# An antibody Fv against SdhE

A tryptophan of the target sits among the light-chain residues of the starting antibody, while the heavy chain covers neighboring helices. That target is the FAD assembly factor SdhE from Candidatus Deianiraea vastatrix. All structures and changes in binding here are predictions, not measurements.

Target sequence: MDDKVKKLIYQSSHRGCKETDFLLTNFAQENCINMSERELKVYEEFLSENDWDIYNWIVTNSNYEERYSFIIRGIYNNINVQKL

Starting Fv: VH: DVQLQESGPSLVKPSQTLSLTCSVTGDSMRPLFWSWIRKFPGNRLEYMGFVYKNGLTYYNPSLKSRISITRDTSKNQYYLDLNSVTTEDTATYYCANMMEGYWGQGTLVTVSA VL: DIVLTQSPATLSVTPGNSVSLSCRASQSVGNDLHWYQQKSHESPRLLIKYASTLLSGIPSRFSGSGSGTDFTLSINSVETEDFGMYFCQQDSGDTKTFGGGTKLEIK

The two are predicted to dock like this:
């Protein structure tokens, strides 16, 4: 596994905000290995965003930059908000 | 909009379990995390923990042996159980989602012999 | 746990005057510091997230500044509706913690 991919997976689950850790971990583990170099760069920039903003983009599936769409929609689908 | 309402007993005896219910109305599909926060006499606030949509939890380490937060998705309710209470657990208890800014009105629970 | 120390504990002000409330963290929280208002018999209301970002619907007389360990909430031209408790809160450590609060009261 590429060192950059390992770093991004680690950063996705060690943010200091437990809510965003819970939201990001599975997506990162399942998807980062298959991201293109361009997508990994966008994901790295996404991880620099504030946890409460990330949380609310995911919960509402709205108000995020279009370049983040593959992340937000992917996480939204992973958390399966229509169940539970 | 989401509305949160706490319910349960206002008086609990020492050594018993404090049990509260949070009823969620409105857009119940939106909040993924359900939290409890309490405010002690003297205005100190303490974050107690949350339950995630799938049932996984995070608890404040200071409470981890005594606290349980659970949810019943069929009833749109989530629950706080705090075991082995003492008078130091007297507080106003809020259910909330802090990151989305939803708070219940709070319910005062007094622990007294 | 990250300890947040608010000062002063009580701040008396005449409406129309401006005030600043202090919050200090025991270790750096970056910008992960949020401000709440709580009036008597109400639940807390989020005013400012991430040190300086004002929430929609909060009057522009409120502002926040700081980073790391030292943070300030400012209220320009205090109005009578502003009296109550103000709490800072951090979400940088594993467990969210709150400051002890500053009571804003009429002078």
């Amino acid at each position: 596994m590429d060192d950059k991919v390992k770093k991004l997976i680690y950063q996705s689950s060690h943010r200091g905000c437990k809510e965003t850790d819970f939201l990001l971990t599975n997506f990162a583990q399942e998807n980062c290995i298959n991201m293109s170099e361009r997508e990994l760069k966008v994901y790295e920039e996404f991880l620099s965003e504030n946890d409460w903003d990330i949380y609310n983009w995911i919960v509402t599936n709205s108000n995020y930059e279009e370049r983040y769409s593959f992340i937000i929609r992917g996480i939204y689908n992973n958390i399966n908000v229509q169940k539970l | 909009d989401v509305q949160l309402q706490e319910s349960g007993p206002s008086l609990v005896k020492p050594s018993q379990t404090l049990s509260l219910t949070c009823s969620v109305t409105g857009d119940s599909m939106r909040p993924l995390f359900w939290s409890w926060i309490r405010k002690f006499p003297g205005n100190r606030l303490e974050y107690m923990g949350f339950v995630y949509k799938n049932g996984l939890t995070y608890y404040n380490p200071s409470l981890k042996s005594r606290i349980s937060i659970t949810r019943d998705t069929s009833k749109n309710q989530y629950y706080l159980d705090l075991n082995s209470v003492t008078t130091e657990d007297t507080a106003t208890y809020y259910c909330a989602n802090m990151m989305e800014g939803y708070w219940g009105q709070g319910t005062l629970v007094t622990v007294s012999a | 746990d990250i300890v947040l120390t608010q000062s002063p504990a009580t701040l008396s002000v005449t409406p129309g005057n401006s005030v600043s409330l202090s919050c200090r963290a025991s270790q750096s929280v970056g910008n992960d510091l949020h401000w709440y208002q709580q009036k008597s018999h109400e639940s807390p209301r989020l005013l400012i997230k991430y040190a300086s970002t004002l929430l929609s619907g909060i009057p522009s007389r409120f502002s926040g500044s700081g980073s790391g360990t030292d943070f300030t909430l400012s209220i320009n031209s205090v109005e009578t509706e502003d009296f109550g408790m103000y709490f800072c809160q951090q979400d940088s450590g594993d467990t969210k913690t709150f400051g002890g609060g500053t009571k804003l009261e009429i002078k």

Numbering runs sequentially along each chain. Antibody residues carry VH or VL; unprefixed residues, such as that tryptophan, W52, are the target's. Each design is compared with the reference, the best so far.

## The aromatic contacts and the C-terminal edge

The first design combines VH F33S and VL Y50I. The phenylalanine lies against E19, F22, L23 and Y55; the tyrosine contacts N50 and W52 and hydrogen-bonds to the backbone of D51 and W52. Of the two antibodies, the reference is the better predicted binder. Serine only grazes E19, and isoleucine keeps just the W52 packing, so either lost ring could be responsible.

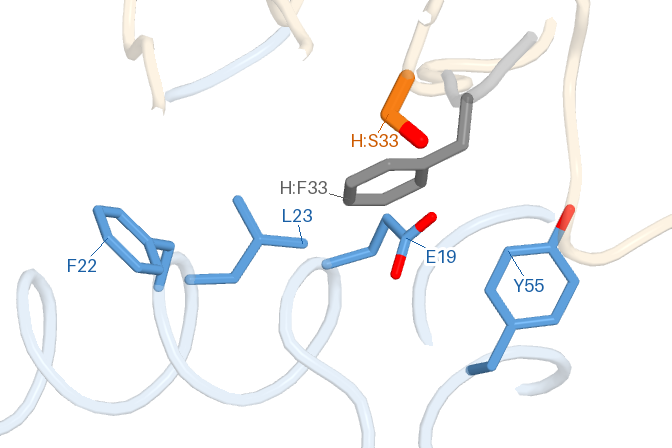
VH F33S beside E19, F22, L23 and Y55, with the old side chain gray, the new one orange and the target blue. These views use one predicted model apiece and draw its polar contacts as dashes; the text goes by what most predictions agree on, which may be fewer bonds.

VH K53N and VH Y58W replace CDR-H2 residues resting on L84 and K18, respectively. The pair appears inconsequential for predicted binding, and the reference stays. Asparagine finds no steady partner, while tryptophan still covers K18, suggesting some latitude at both positions.

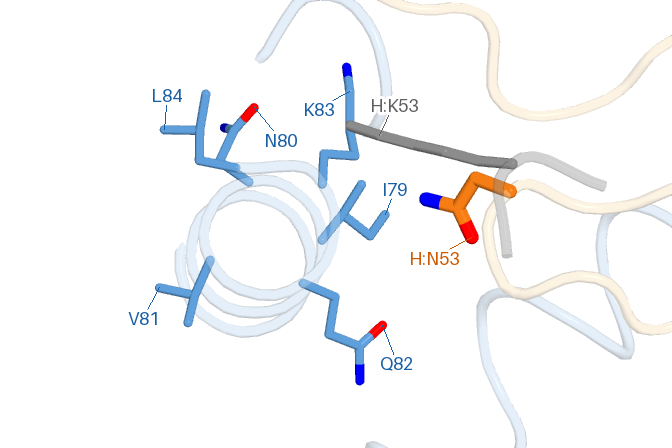
VH K53N near target residues I79 to L84.

VH L32I alters a CDR-H1 contact with V59 and I79, and VH K53L replaces the lysine on L84. Against the reference, this design is predicted to be a better binder, and it becomes the reference. Isoleucine keeps both partners, while leucine settles against Q82 and K83. Their side-chain methylenes may suit a nonpolar neighbor, though the substitutions are not separated.

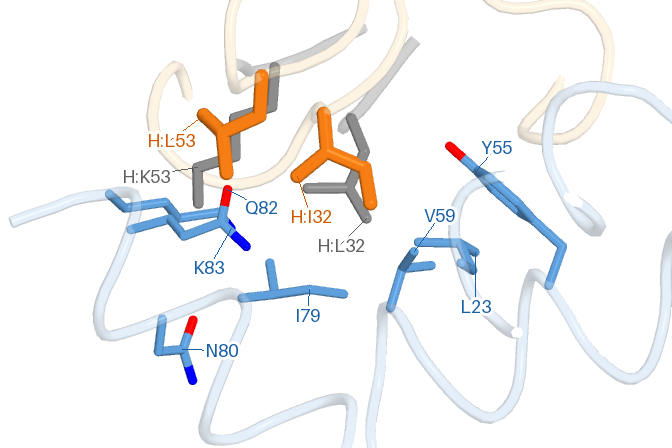
VH K53L and VH L32I with L23, Y55, V59, I79, Q82 and K83.

## Around E19 and F22

VH L56F changes a contact with F22, and VL K96N replaces the CDR-L3 lysine that forms a salt bridge with E19. In this model, the design binds worse and is dropped. Phenylalanine still meets F22, but the short, neutral asparagine has no steady contact, making the lost charge pair the likelier cause.

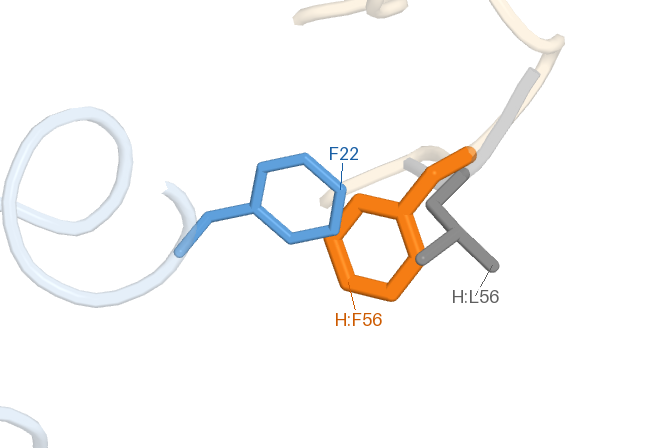
VH L56F beside F22.

VH F50K replaces a ring lying against K18, E19 and F22, while VL K96H changes the partner of E19. The predicted change in binding is a large decrease, and the reference stands. No reliable pose emerges, so any explanation is tentative: lysine brings positive charge near K18, and histidine, shorter and mostly neutral, is unlikely to preserve the salt bridge.

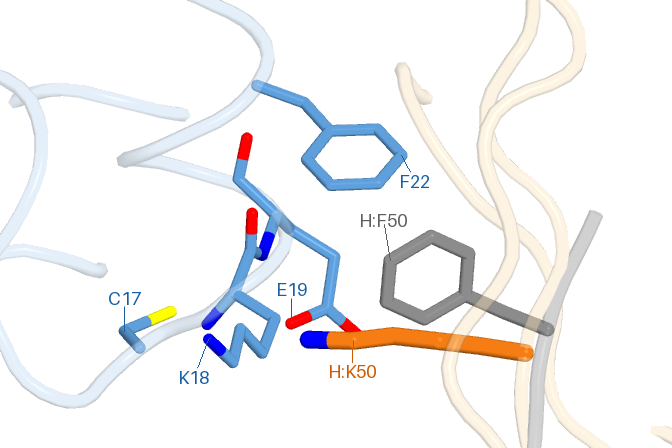
VH F50K, overlaid on the earlier pose, with C17, K18, E19 and F22.

## The flanks, at K83 and N50

VH M29S replaces a methionine that packs against K83 and bonds to it through the backbone; VH L53K restores lysine where leucine meets Q82 and K83. The model expects binding to fall, so neither is kept. Both new residues lack steady contacts, and the loss of packing around K83 is a plausible cause.

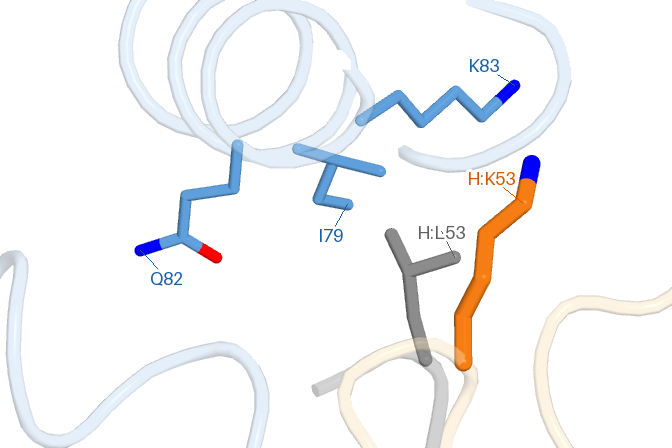
VH L53K near I79, Q82 and K83.

VH N54T changes a residue that grazes Q82, and VL Y50W replaces the tyrosine bonded to the target backbone. Between reference and variant, the prediction favors the reference. Threonine remains peripheral, while tryptophan touches only N50, giving up the W52 packing and the hydrogen bonds. A larger ring apparently cannot stand in for the phenol.

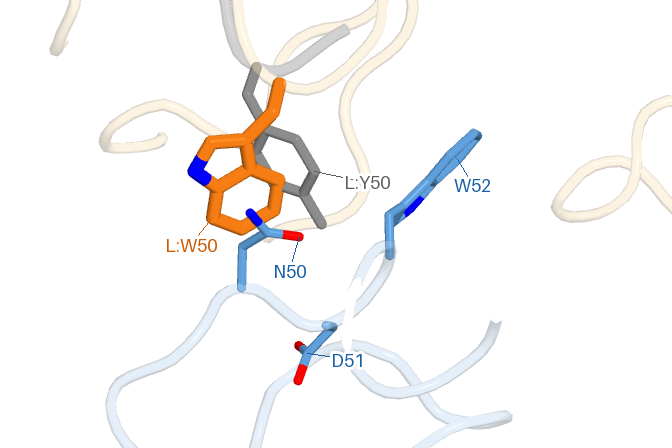
VL Y50W with N50, D51 and W52.

## CDR-H3 and Y55

VH Y58D replaces the ring on K18, and VH E100Q changes the glutamate that packs against and hydrogen-bonds to Y55. The pair appears strongly detrimental to predicted binding and is discarded. Aspartate gains a salt bridge with K18 and glutamine retains the Y55 contacts, but hydrogen bonds from VH M99 to N56 and VL Y50 to D51 disappear. These indirect losses may matter, though the contacts hardly explain so large a drop.

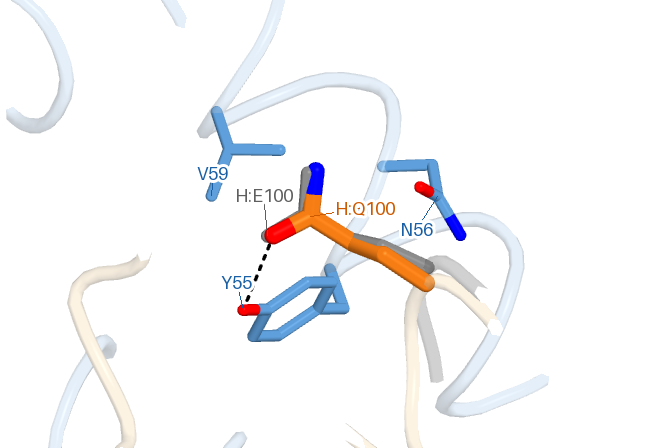
VH E100Q with Y55, N56 and V59.

VH Y52F removes the hydroxyl from a ring touching F22 and L23, while VH E100P again replaces the partner of Y55. Against the reference, the design is predicted to be a far poorer binder and is set aside. Phenylalanine keeps its contacts and adds I79. Proline trades Y55 for W52, and the hydrogen bonds from VH N97 to Y55 and VH M99 to N56 vanish, suggesting a disturbed CDR-H3.

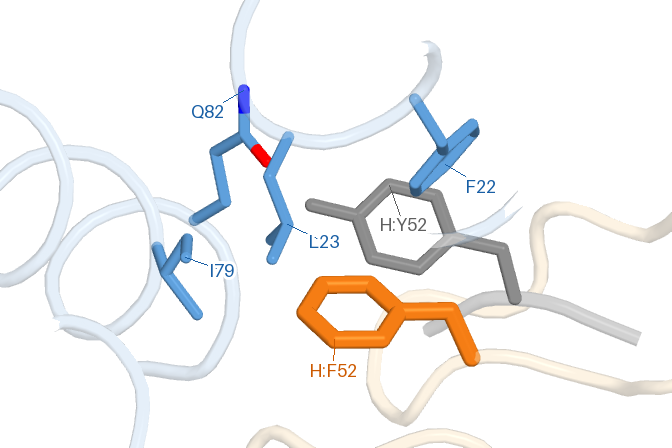
VH Y52F with F22, L23, I79 and Q82.

## The heavy-chain rim and the W52 loop

VH R30T replaces an arginine that brushes K83, and VH L56H changes the leucine on F22. In this model, the design binds better, and it becomes the reference. Both positions keep their contacts, while hydrogen bonds appear from VH Y47 to E19 and VH Y52 to Q82. Removing positive charge near K83 may help, but neither substitution can be credited alone.

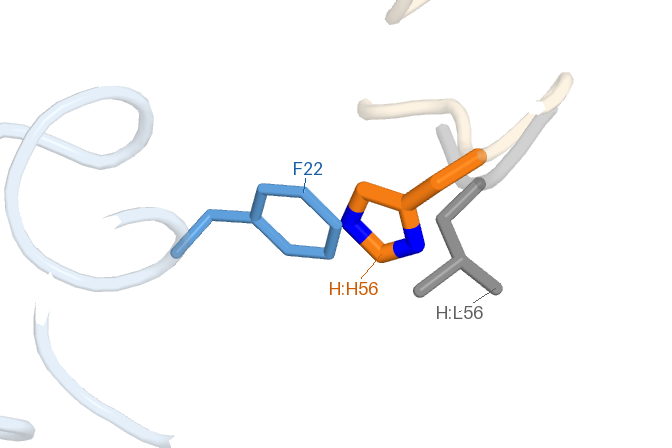
VH L56H beside F22.

VL K49N replaces the framework lysine paired with D53, and VL Y50R replaces the adjacent backbone-bonded tyrosine. The computed change in binding is a large decrease, leaving the reference in place. Asparagine touches W52, and arginine takes over the D53 salt bridge while contacting N50 and W52. The backbone hydrogen bonds are gone, however, and relocating the charge apparently does not compensate.

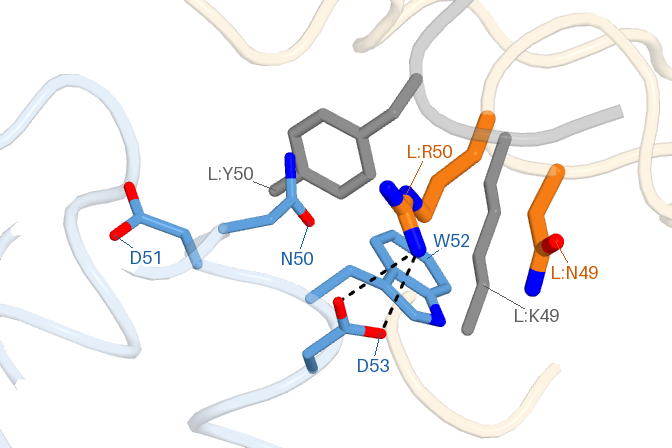
VL Y50R and VL K49N with N50, D51, W52 and D53.

VH I32L restores leucine against V59 and I79, while VL Y50Q replaces the tyrosine alongside N50, D51 and W52. The model expects binding to fall, and the reference is retained. Both new residues preserve the packing, but glutamine makes no bonds to the target backbone. Every replacement of VL Y50 shares that loss, which suggests these bonds matter.

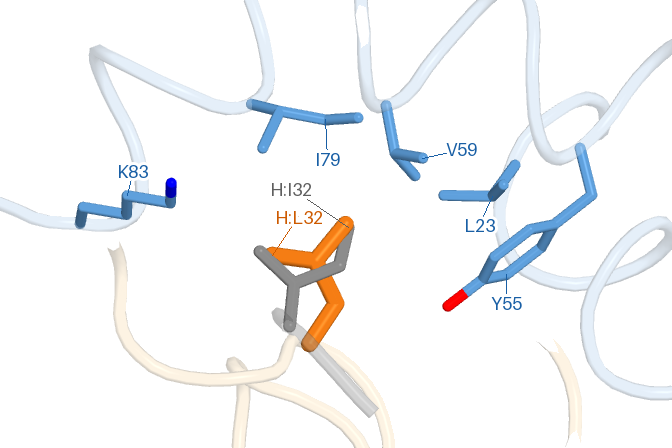
VH I32L with L23, Y55, V59, I79 and K83.

## CDR-H1 and CDR-H2 along the helices

VH M29S replaces a methionine that now only skims V59 and T60, and VH P31I replaces a proline with no steady contact. Of reference and variant, the variant is the better predicted binder and becomes the reference. Serine makes a backbone hydrogen bond with K83. The new isoleucine has no steady partner, but VH T30 reaches V59, and VH I32 and VH Y52 reach L23, suggesting a reseated loop. VH M29S also occurs in an earlier, poorer design, so context probably matters.

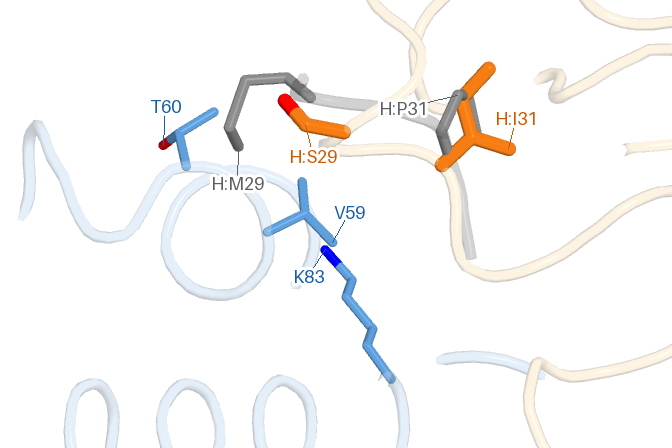
VH M29S and VH P31I near V59, T60 and K83.

VH H56Q and VH Y58D change the residues on F22 and K18. They appear inconsequential for modelled binding and are not carried forward. Glutamine still touches F22 and aspartate pairs with K18, perhaps offsetting hydrogen bonds lost at E19 and Q82. Since VH Y58D is tolerated here, VH E100Q becomes the likelier source of the earlier large drop.

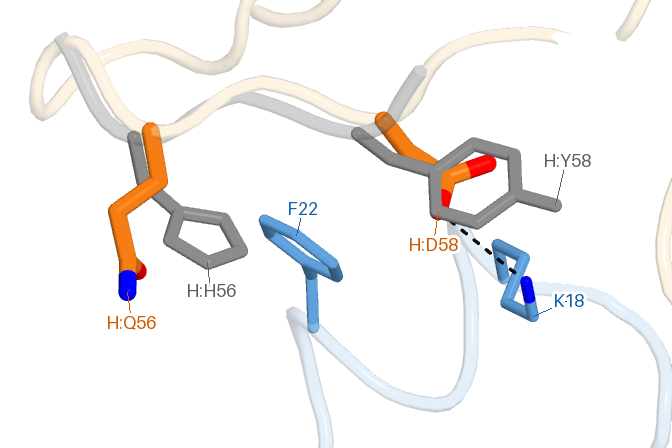
VH Y58D and VH H56Q with K18 and F22.

## The center of the site

VH Y52K replaces the ring that covers F22 and L23 and hydrogen-bonds to Q82. VL D91G removes an aspartate that contacts C17 and hydrogen-bonds to W52, close to the like-charged E19. Against the reference, this is predicted to be a far poorer binder, and it is dropped. The pose is too uncertain to read, but charge on a nonpolar patch and a gap beside W52 could both be costly.

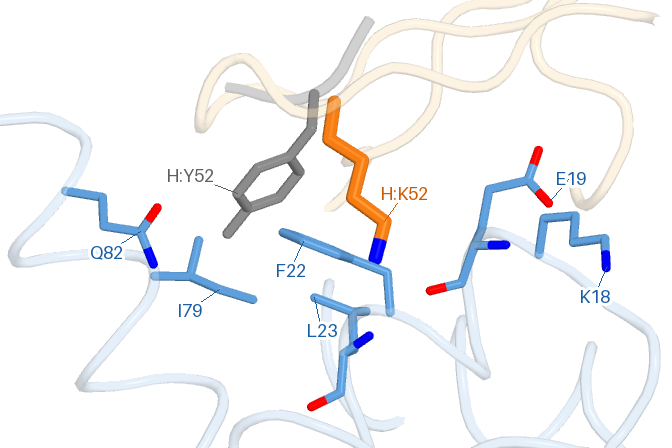
VH Y52K, overlaid on the earlier pose, with K18, E19, F22, L23, I79 and Q82.

VH I32W enlarges the residue against L23, Y55, V59 and I79. VH M99Y replaces a methionine that lies among C17, E19, W52 and Y55, with a backbone bond to N56. In this model, the design binds far worse, and the reference holds. Tryptophan reaches I58 and Y76 and tyrosine bonds to T20, but hydrogen bonds to N56, Q82 and K83 are lost. The bulky rings may push neighboring loops out of position.

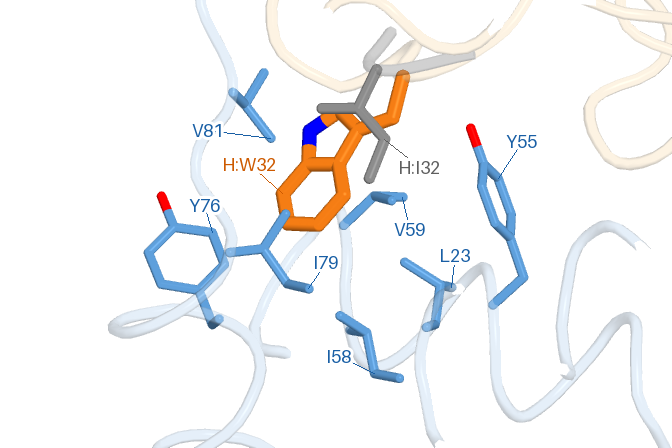
VH I32W with L23, Y55, I58, V59, Y76, I79 and V81.

## What the site asks of a binder

The best design carries VH M29S, R30T, P31I, L32I, K53L and L56H, and is predicted to bind far better than the start, with a confidently modelled interface.

Final Fv: VH: DVQLQESGPSLVKPSQTLSLTCSVTGDSSTIIFWSWIRKFPGNRLEYMGFVYLNGHTYYNPSLKSRISITRDTSKNQYYLDLNSVTTEDTATYYCANMMEGYWGQGTLVTVSA VL: DIVLTQSPATLSVTPGNSVSLSCRASQSVGNDLHWYQQKSHESPRLLIKYASTLLSGIPSRFSGSGSGTDFTLSINSVETEDFGMYFCQQDSGDTKTFGGGTKLEIK

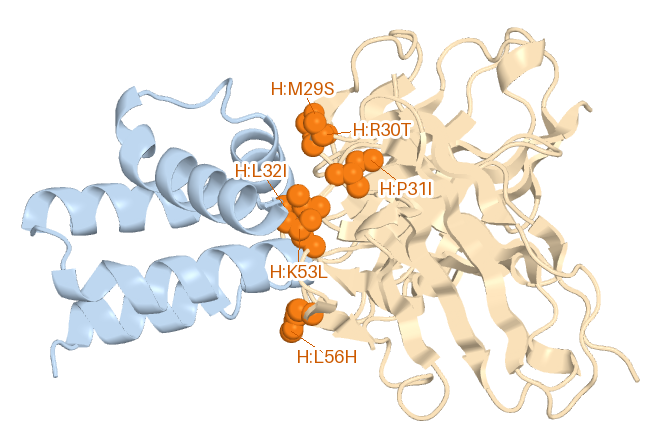
The final complex, with the target pale blue, the Fv pale orange and side chains that differ from the start as orange spheres.

With substitutions tested only in pairs, the advice is inferred. The predictions favor keeping the residues around W52: tyrosine at VL 50 for its backbone hydrogen bonds, aspartate at VL 91, and lysine at VL 49 facing D53. They also favor lysine at VL 96 for E19, glutamate at VH 100 for Y55, and aromatic rings at VH 33, 50 and 52 across the surface from K18 to L23.

The predicted gains come from CDR-H1 and CDR-H2, with small polar residues at VH 29 and 30, isoleucine at VH 31 and 32, and leucine at VH 53. VH 56 and 58 appear more permissive. The predictions disfavor lysine in place of the central rings, bulky aromatics at VH 32 and 99 together, and giving up established hydrogen bonds for extra packing or a new salt bridge.